# Nanobody swaps against a Chloroflexota mRNA interferase

A tryptophan on a β-strand, with a glutamate on another strand nearby, marks the site studied here on an mRNA interferase from Chloroflexota. The binder is a 119-residue nanobody. All structures and changes in binding are computed, and none has been checked by experiment.

Target sequence: MQTSDARKKISQGDVYWIPLEATSGSEPGYTHPHVVIQDNVFNRSRISTVVVCALTTNMKRAKAPGNVLLEAGEANLPRQSVVVVSQVSTVEKTQLGEYIGSLSGQRIDQILAGMQFLQSMTESREISDAEE

Starting nanobody: QVQLVESGGGLVQAGGSLRLSCGASGTGFTIGTMGWYRQASGKQRELVASIDRAGDTDYADSVKGRFTISRDNAKNTVYLQMNSLKPEDTAVYYCKAEAYEDYRPNEYWGQGTQVTVSS

Folding the sequences together gives this model.
Amino acid sequence: MQTSDARKKISQGDVYWIPLEATSGSEPGYTHPHVVIQDNVFNRSRISTVVVCALTTNMKRAKAPGNVLLEAGEANLPRQSVVVVSQVSTVEKTQLGEYIGSLSGQRIDQILAGMQFLQSMTESREISDAEE
Amino acid sequence: QVQLVESGGGLVQAGGSLRLSCGASGTGFTIGTMGWYRQASGKQRELVASIDRAGDTDYADSVKGRFTISRDNAKNTVYLQMNSLKPEDTAVYYCKAEAYEDYRPNEYWGQGTQVTVSS
Repeated sequence: MQTSDARKKISQGDVYWIPLEATSGSEPGYTHPHVVIQDNVFNRSRISTVVVCALTTNMKRAKAPGNVLLEAGEANLPRQSVVVVSQVSTVEKTQLGEYIGSLSGQRIDQILAGMQFLQSMTESREISDAEE
Repeated sequence: QVQLVESGGGLVQAGGSLRLSCGASGTGFTIGTMGWYRQASGKQRELVASIDRAGDTDYADSVKGRFTISRDNAKNTVYLQMNSLKPEDTAVYYCKAEAYEDYRPNEYWGQGTQVTVSS
């Protein structure tokens, strides 16, 4: 029996299978990978939830501003995948499915930058309209 | 295509030990949960032990404390250490793996390896 790293639980950049869409669909569920984007300060706290960002195999989504294209094998993913920075959700830690692997720090930085880009465009427009 | 190959079965006296191995080979997949099931003659196949990619395990009550499942993710191999074997452990032991060739898991089974425990 090997000793696991007891302090290693859920970390920013970890990728998990989450069957969120299966709960609503009439088809046999896809299980969708999501990357944990929540900072480790919160991941290792008593907070019961994590913030995740969805991945997809729909390569057309790679062209959307801010999205990040991942190659097959990254984070142990079986297929080329796109991180969809607009598909952010909060899930219970207990809802995370099977751990897949972890993204590099560079990829985490790209994802966060893409999210910031999308928020700044949307937020700036809304603030401009509202401040009259 | 995923292929599962079991090894390590055989004949052993009660109280003895065996170590089963099961390797997953092939291309274009990621292996998730792996496990061992067994089927005694005339009985239904039952879970013995399973282990996910993070190392979390599950055991049948009848084998807790005697059997230990482990895995080597780099080799896509699962092991079952069987100690304190009893005649009722006699069965064909099957390796099972969930594999992801896309975003859907598929279930794969080995051909089985015979374990016989003599009294």

Numbering runs sequentially along each chain rather than by an antibody scheme. Each step alters the incumbent, the best design so far, and is judged against it. Target residues are labelled as such, and all others belong to the nanobody.

## Step 1: Thr33→Leu

Thr33→Leu in CDR1 is computed to be unfavorable. Thr33 hydrogen-bonds to target Glu98 through both backbone and side chain, whereas the leucine variant cannot be placed reliably. Leucine is bulkier and has no hydroxyl, which probably suits this carboxylate poorly. Thr33 stays.

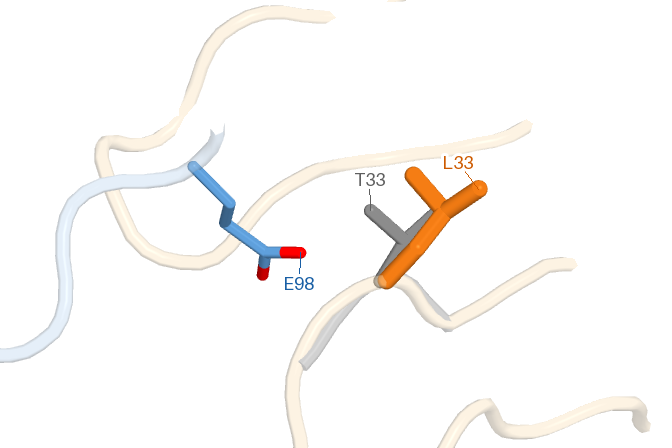
Thr33→Leu overlaid on the earlier pose beside target Glu98, with the old side chain gray, the new one orange and the target blue. Dashes in these pictures mark polar contacts in a single prediction; the text counts only contacts that most of the models share.

## Step 2: Ile31→Met/Asp52→Asn/Glu98→Arg

Together, Ile31→Met/Asp52→Asn/Glu98→Arg are computed to be favorable, giving a new incumbent. In CDR3, the nanobody's Glu98 sits close to the like-charged target Glu98, and arginine turns that pairing into a salt bridge. In CDR2, Asp52 grazes the same target glutamate, while neutral Asn52 grazes target Tyr99. Neither residue at CDR1 position 31 makes a lasting contact.

The pose shifts, bringing Tyr100 against target Glu98 and taking Asp102 off target Arg79. Relief of charge repulsion is the likely explanation, though no swap is tested alone.

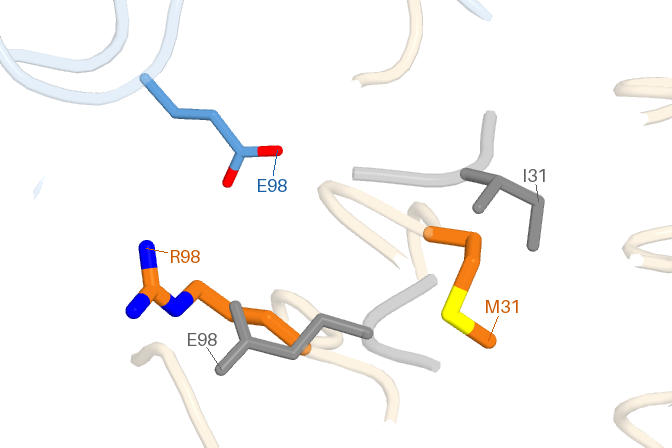
Glu98→Arg and Ile31→Met, shown with target Glu98.

## Step 3: Ala54→Gly/Arg104→Tyr

Ala54→Gly/Arg104→Tyr is computed to be strongly unfavorable and is dropped. In the incumbent, Ala54 of CDR2 rests on target Tyr99, and Arg104 of CDR3 lies against target Tyr30 and hydrogen-bonds to it. The variant has no dependable pose. Losing either the methyl group or the long, charged side chain could be responsible.

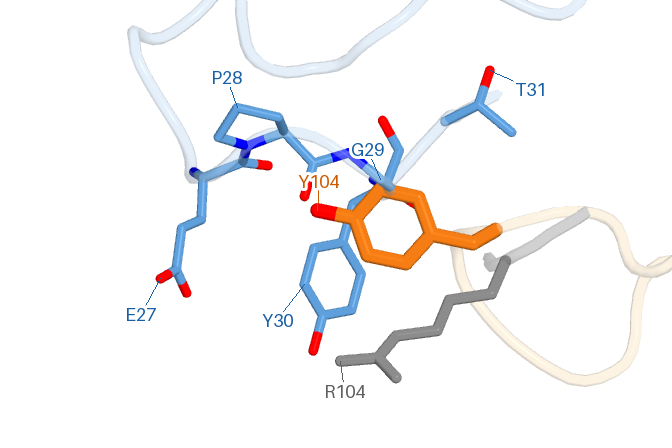
Arg104→Tyr overlaid on the earlier pose, beside target residues Glu27 through Thr31.

## Step 4: Arg53→Ile

The computed effect of Arg53→Ile in CDR2 is about neutral, so the incumbent stands. Arginine leans on target Asn76, and isoleucine keeps that contact while adding target Tyr99 and Ile100. Elsewhere, Lys64 meets target Gln2, and Tyr103 hydrogen-bonds to the backbone of target Thr57. The contacts do not explain why these additions bring no gain.

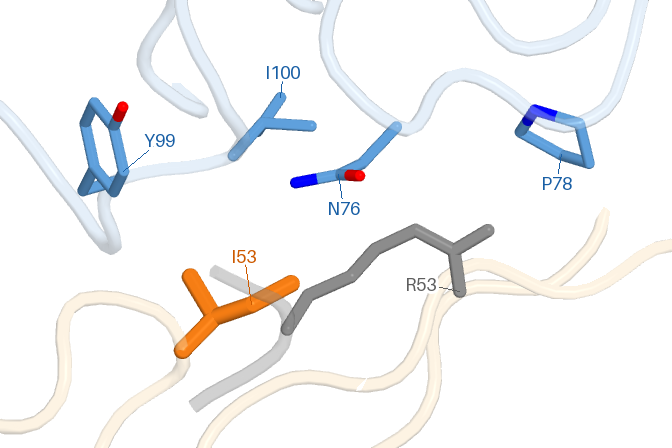
Arg53→Ile among target Asn76, Pro78, Tyr99 and Ile100.

## Step 5: Tyr103→Trp/Pro105→Arg

Tyr103→Trp/Pro105→Arg, both in CDR3, is computed to be favorable and is carried forward. Tyr103 lies against target Trp17 and His32 and pairs backbone to backbone with target Thr31. Tryptophan preserves this, bonds further with Thr31, and reaches target Pro33, Thr56 and Thr57. Pro105 rests on target Thr31, whereas Arg105 forms a salt bridge with target Glu21 and a backbone pairing with target Gly29.

The pose shifts, and Asp56 meets target Lys8. The larger ring plausibly fills the pocket better, and replacing proline frees a backbone NH for bonding, but the credit is shared.

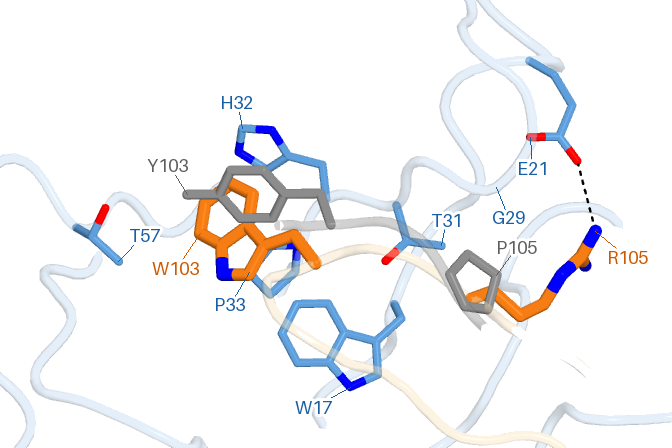
Tyr103→Trp and Pro105→Arg, with target Trp17, Glu21, Gly29, Thr31, His32, Pro33 and Thr57.

## Step 6: Thr33→Asn/Asn52→Ser/Thr57→Ser

The combination Thr33→Asn/Asn52→Ser/Thr57→Ser is computed to be unfavorable and is not kept. Asn33 retains the backbone bond to target Glu98 but loses threonine's side-chain bonds to target Asp5 and Glu98. Ser52 gives up the bond from Asn52 to the backbone of target Ala6. CDR2 position 57 stays peripheral, brushing target Ser4 instead of Lys8. Ala54 gains contact with target Lys8, apparently too little to offset the lost hydrogen bonds.

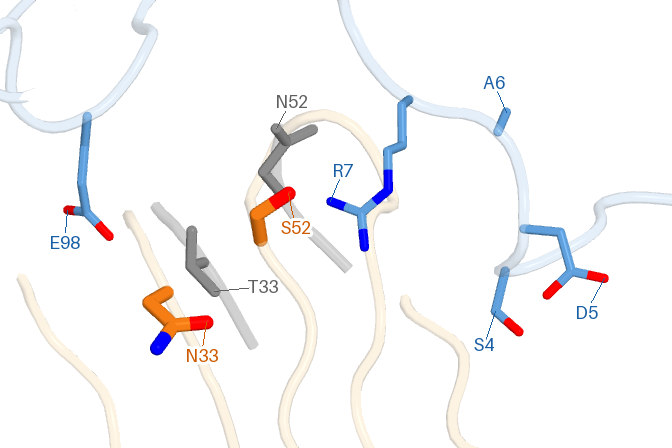
Thr33→Asn and Asn52→Ser, with target Ser4 through Arg7 and Glu98.

## Step 7: Thr30→Pro/Asp56→Gln/Trp103→Tyr

With Thr30→Pro/Asp56→Gln/Trp103→Tyr, the change is computed to be very unfavorable, and the incumbent holds. Thr30 of CDR1 touches target Ile100, Asp56 of CDR2 bonds to the backbone of target Lys8, and Trp103 fills its pocket. No reliable pose emerges after the swaps. Tyrosine was accommodated at 103 earlier, so the constraining proline or the lost charge may contribute.

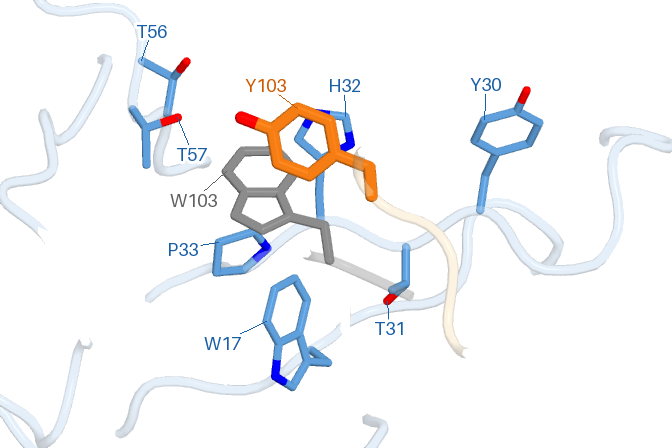
Trp103→Tyr, with target Trp17, Tyr30 through Pro33, Thr56 and Thr57.

## Step 8: Gly32→Phe/Asp56→Asn

Gly32→Phe/Asp56→Asn is also computed to be strongly unfavorable and is discarded. Gly32 of CDR1 skims target Glu98, and Asp56 sits against target Lys8. The variant's placement is uncertain. A phenyl ring may crowd the glutamate, while asparagine removes a negative charge beside a basic target loop.

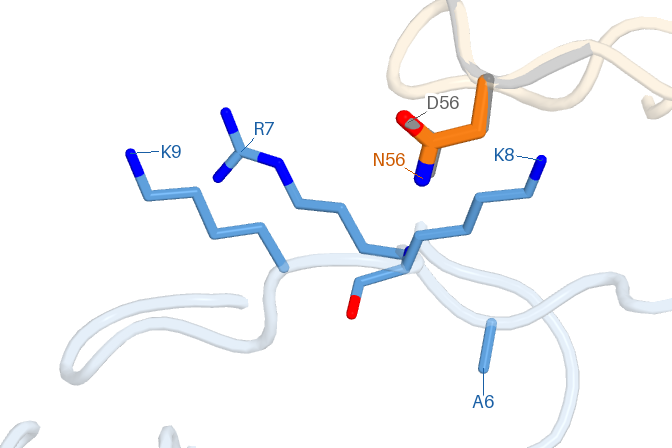
Asp56→Asn overlaid on the earlier pose, beside target Ala6, Arg7, Lys8 and Lys9.

## Step 9: Arg53→Leu/Tyr100→Met/Trp103→His

Arg53→Leu/Tyr100→Met/Trp103→His is computed to be unfavorable by a wide margin, leaving the incumbent in place. Arg53 now touches target Ile100 and bonds to its backbone. Tyr100 of CDR3 covers target Trp17, Thr31 and Glu98, hydrogen-bonding to the last, and Trp103 also meets target Trp17. The variant finds no convincing pose, plausibly because methionine and histidine offer less aromatic surface.

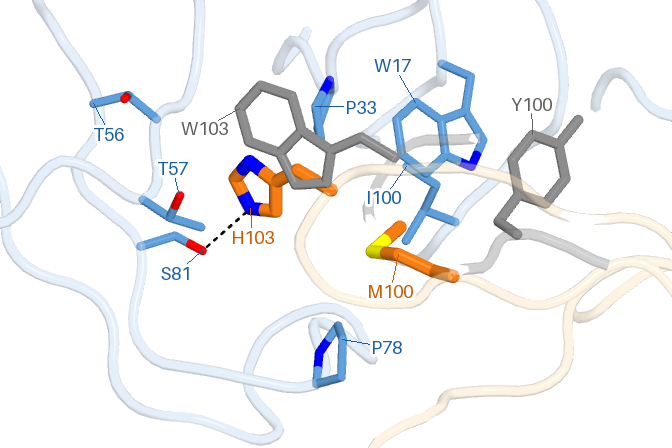
Trp103→His and Tyr100→Met, with target Trp17, Pro33, Thr56, Thr57, Pro78, Ser81 and Ile100.

## Step 10: Asp56→Asn/Asp58→Asn/Asp102→His

Making Asp56→Asn/Asp58→Asn/Asp102→His is computed to be highly unfavorable, so the aspartates stay. Asn56 loses its hold on target Lys8 and merely brushes target Ala6 and Arg7. CDR2 position 58 grazes target Gln2 either way. In CDR3, His102 still touches target Arg79 but lacks aspartate's salt bridge, and Tyr100 slips off target Thr31. These basic target loops appear to prefer acidic partners.

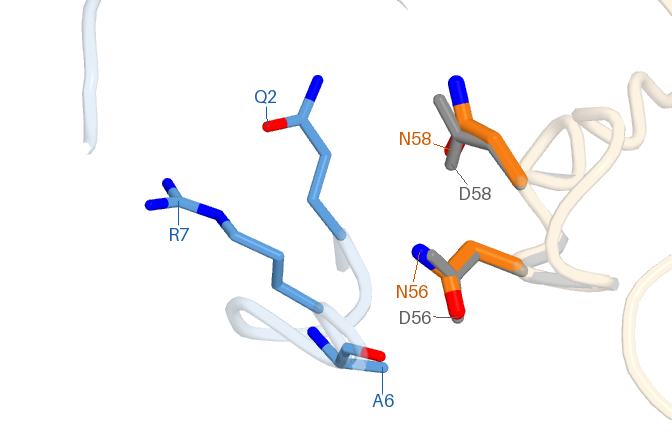
Asp56→Asn and Asp58→Asn near target Gln2, Ala6 and Arg7, with the old binder overlaid on the new pose.

## Step 11: Arg53→Tyr/Arg104→Gly

The pair Arg53→Tyr/Arg104→Gly is computed to be strongly unfavorable and is set aside. Arg53 bonds to the backbone of target Ile100, while Arg104 bonds to that of target Pro28 and lies along target Tyr30. The variant yields no trustworthy pose. As in step 3, Arg104 is removed, which suggests that it matters, although a second swap clouds both cases.

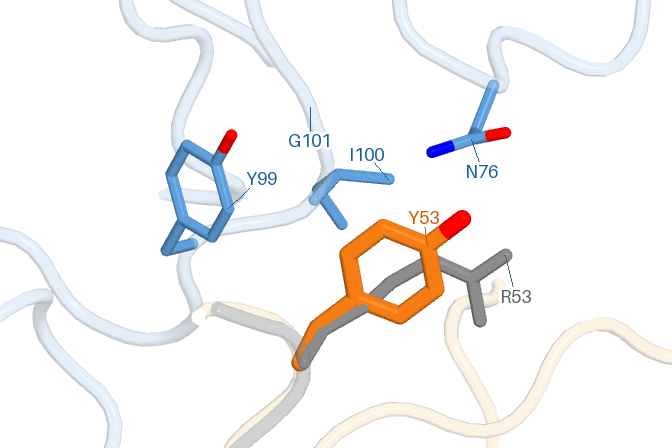
Arg53→Tyr overlaid on the earlier pose, with target Asn76, Tyr99, Ile100 and Gly101.

## Step 12: Thr33→Pro/Arg105→Lys

Thr33→Pro/Arg105→Lys is computed to be markedly unfavorable, and neither swap is kept. Proline, lacking both a hydroxyl and a backbone NH, touches target Glu98 but loses the bonds to it and to target Asp5. Lys105 rests on target Gly29 and keeps the backbone pairing, but the salt bridge to target Glu21 disappears. Arg53 also stops resting on target Ile100, and Trp103 loses its added bond to target Thr31. The lost polar contacts probably account for the decline.

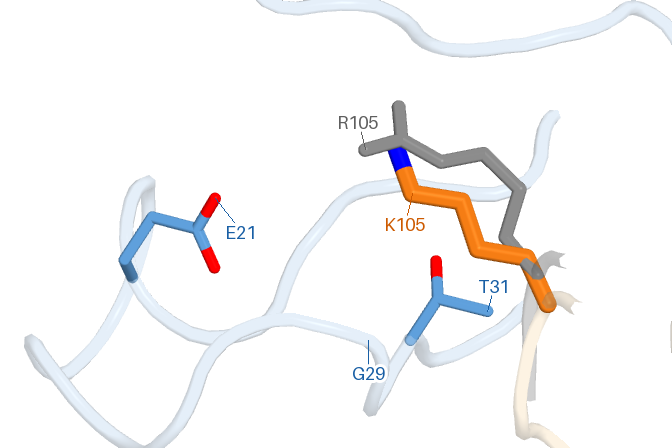
Arg105→Lys, with target Glu21, Gly29 and Thr31.

## Step 13: Gly32→Ala

On its own, Gly32→Ala is computed to be unfavorable, so glycine remains. The new methyl group presses on target Glu98, which glycine only skims, and Arg53 no longer rests on target Ile100. Even a small side chain may disturb the fit here, consistent with the phenylalanine variant.

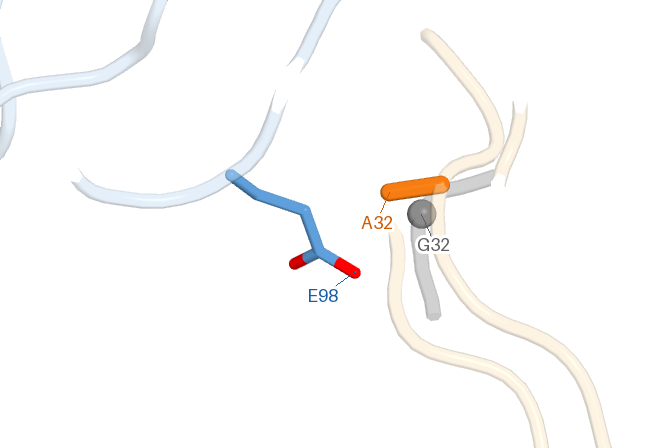
Gly32→Ala beside target Glu98.

## Step 14: Gly32→Pro/Tyr100→Trp

For Gly32→Pro/Tyr100→Trp, the result is computed to be very unfavorable, and the incumbent is unchanged. Gly32 and Tyr100 both border target Glu98, and their replacements leave the pose unresolved. Proline restricts the CDR1 backbone, while tryptophan adds bulk and lacks the hydroxyl suited to bonding with that glutamate. Either could be the cause.

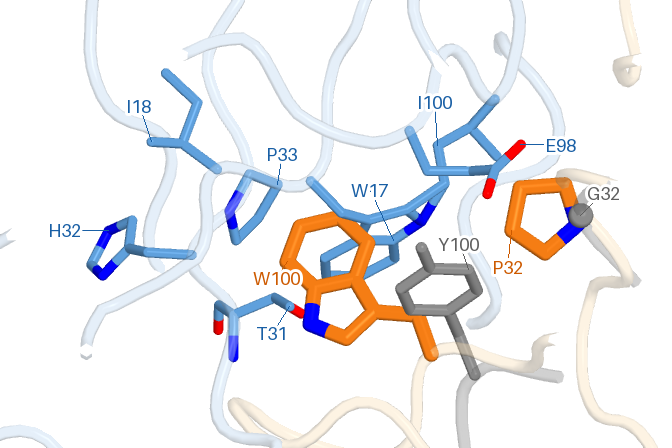
Tyr100→Trp and Gly32→Pro overlaid on the earlier pose, with target Trp17, Thr31, Glu98 and their neighbors.

## Step 15: Arg53→Ile

On this incumbent, Arg53→Ile is computed to be favorable and is adopted. Isoleucine trades arginine's contact and backbone bond with target Ile100 for a nonpolar contact with target Tyr99. Ala54 gains target Lys8 and Arg98 settles against target Glu98, although Trp103 loses its added bond to target Thr31. The same swap was neutral in step 4, so its value seems to depend on the pose adopted in step 5.

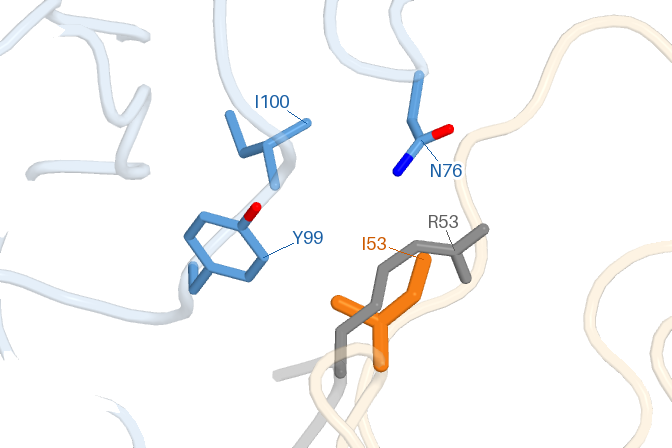
Arg53→Ile, with target Asn76, Tyr99 and Ile100.

## What this target wants

The best design carries Ile31→Met/Asp52→Asn/Arg53→Ile/Glu98→Arg/Tyr103→Trp/Pro105→Arg. It is computed to be far more favorable than the start, with moderate confidence in the modelled interface.

Final nanobody: QVQLVESGGGLVQAGGSLRLSCGASGTGFTMGTMGWYRQASGKQRELVASINIAGDTDYADSVKGRFTISRDNAKNTVYLQMNSLKPEDTAVYYCKARAYEDWRRNEYWGQGTQVTVSS

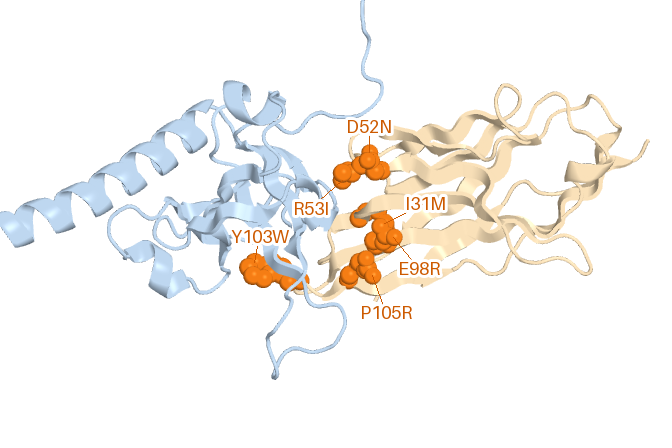
The final complex, with the target pale blue, the nanobody pale orange and side chains that differ from the start as orange spheres.

The predictions favor aromatic residues around target Trp17: Tyr100, and Trp103 in the pocket that extends to target His32, Pro33 and Leu55 through Thr57. The backbones of Trp103 and Arg105 pair with target Thr31 and Gly29. Target Glu98 is best served by positive Arg98 and the hydroxyls of Thr33 and Tyr100, with Gly32 leaving room.

Around this core, the predictions favor complementary charges: Asp56 and Asp58 by target Arg7 and Lys8, Asp102 at target Arg79, and Arg104 at target Glu27 and Tyr30. Nonpolar Ile53 and Ala54 suit target Tyr99, and Thr30 links target Trp17 and Asn76.

They disfavor an acid facing target Glu98, any side chain tried at 32, replacing Thr33 or Arg104, neutralizing the aspartates, and shrinking the aromatics. Only the cautions at 32 and 33 are supported by single swaps, so the others are less certain.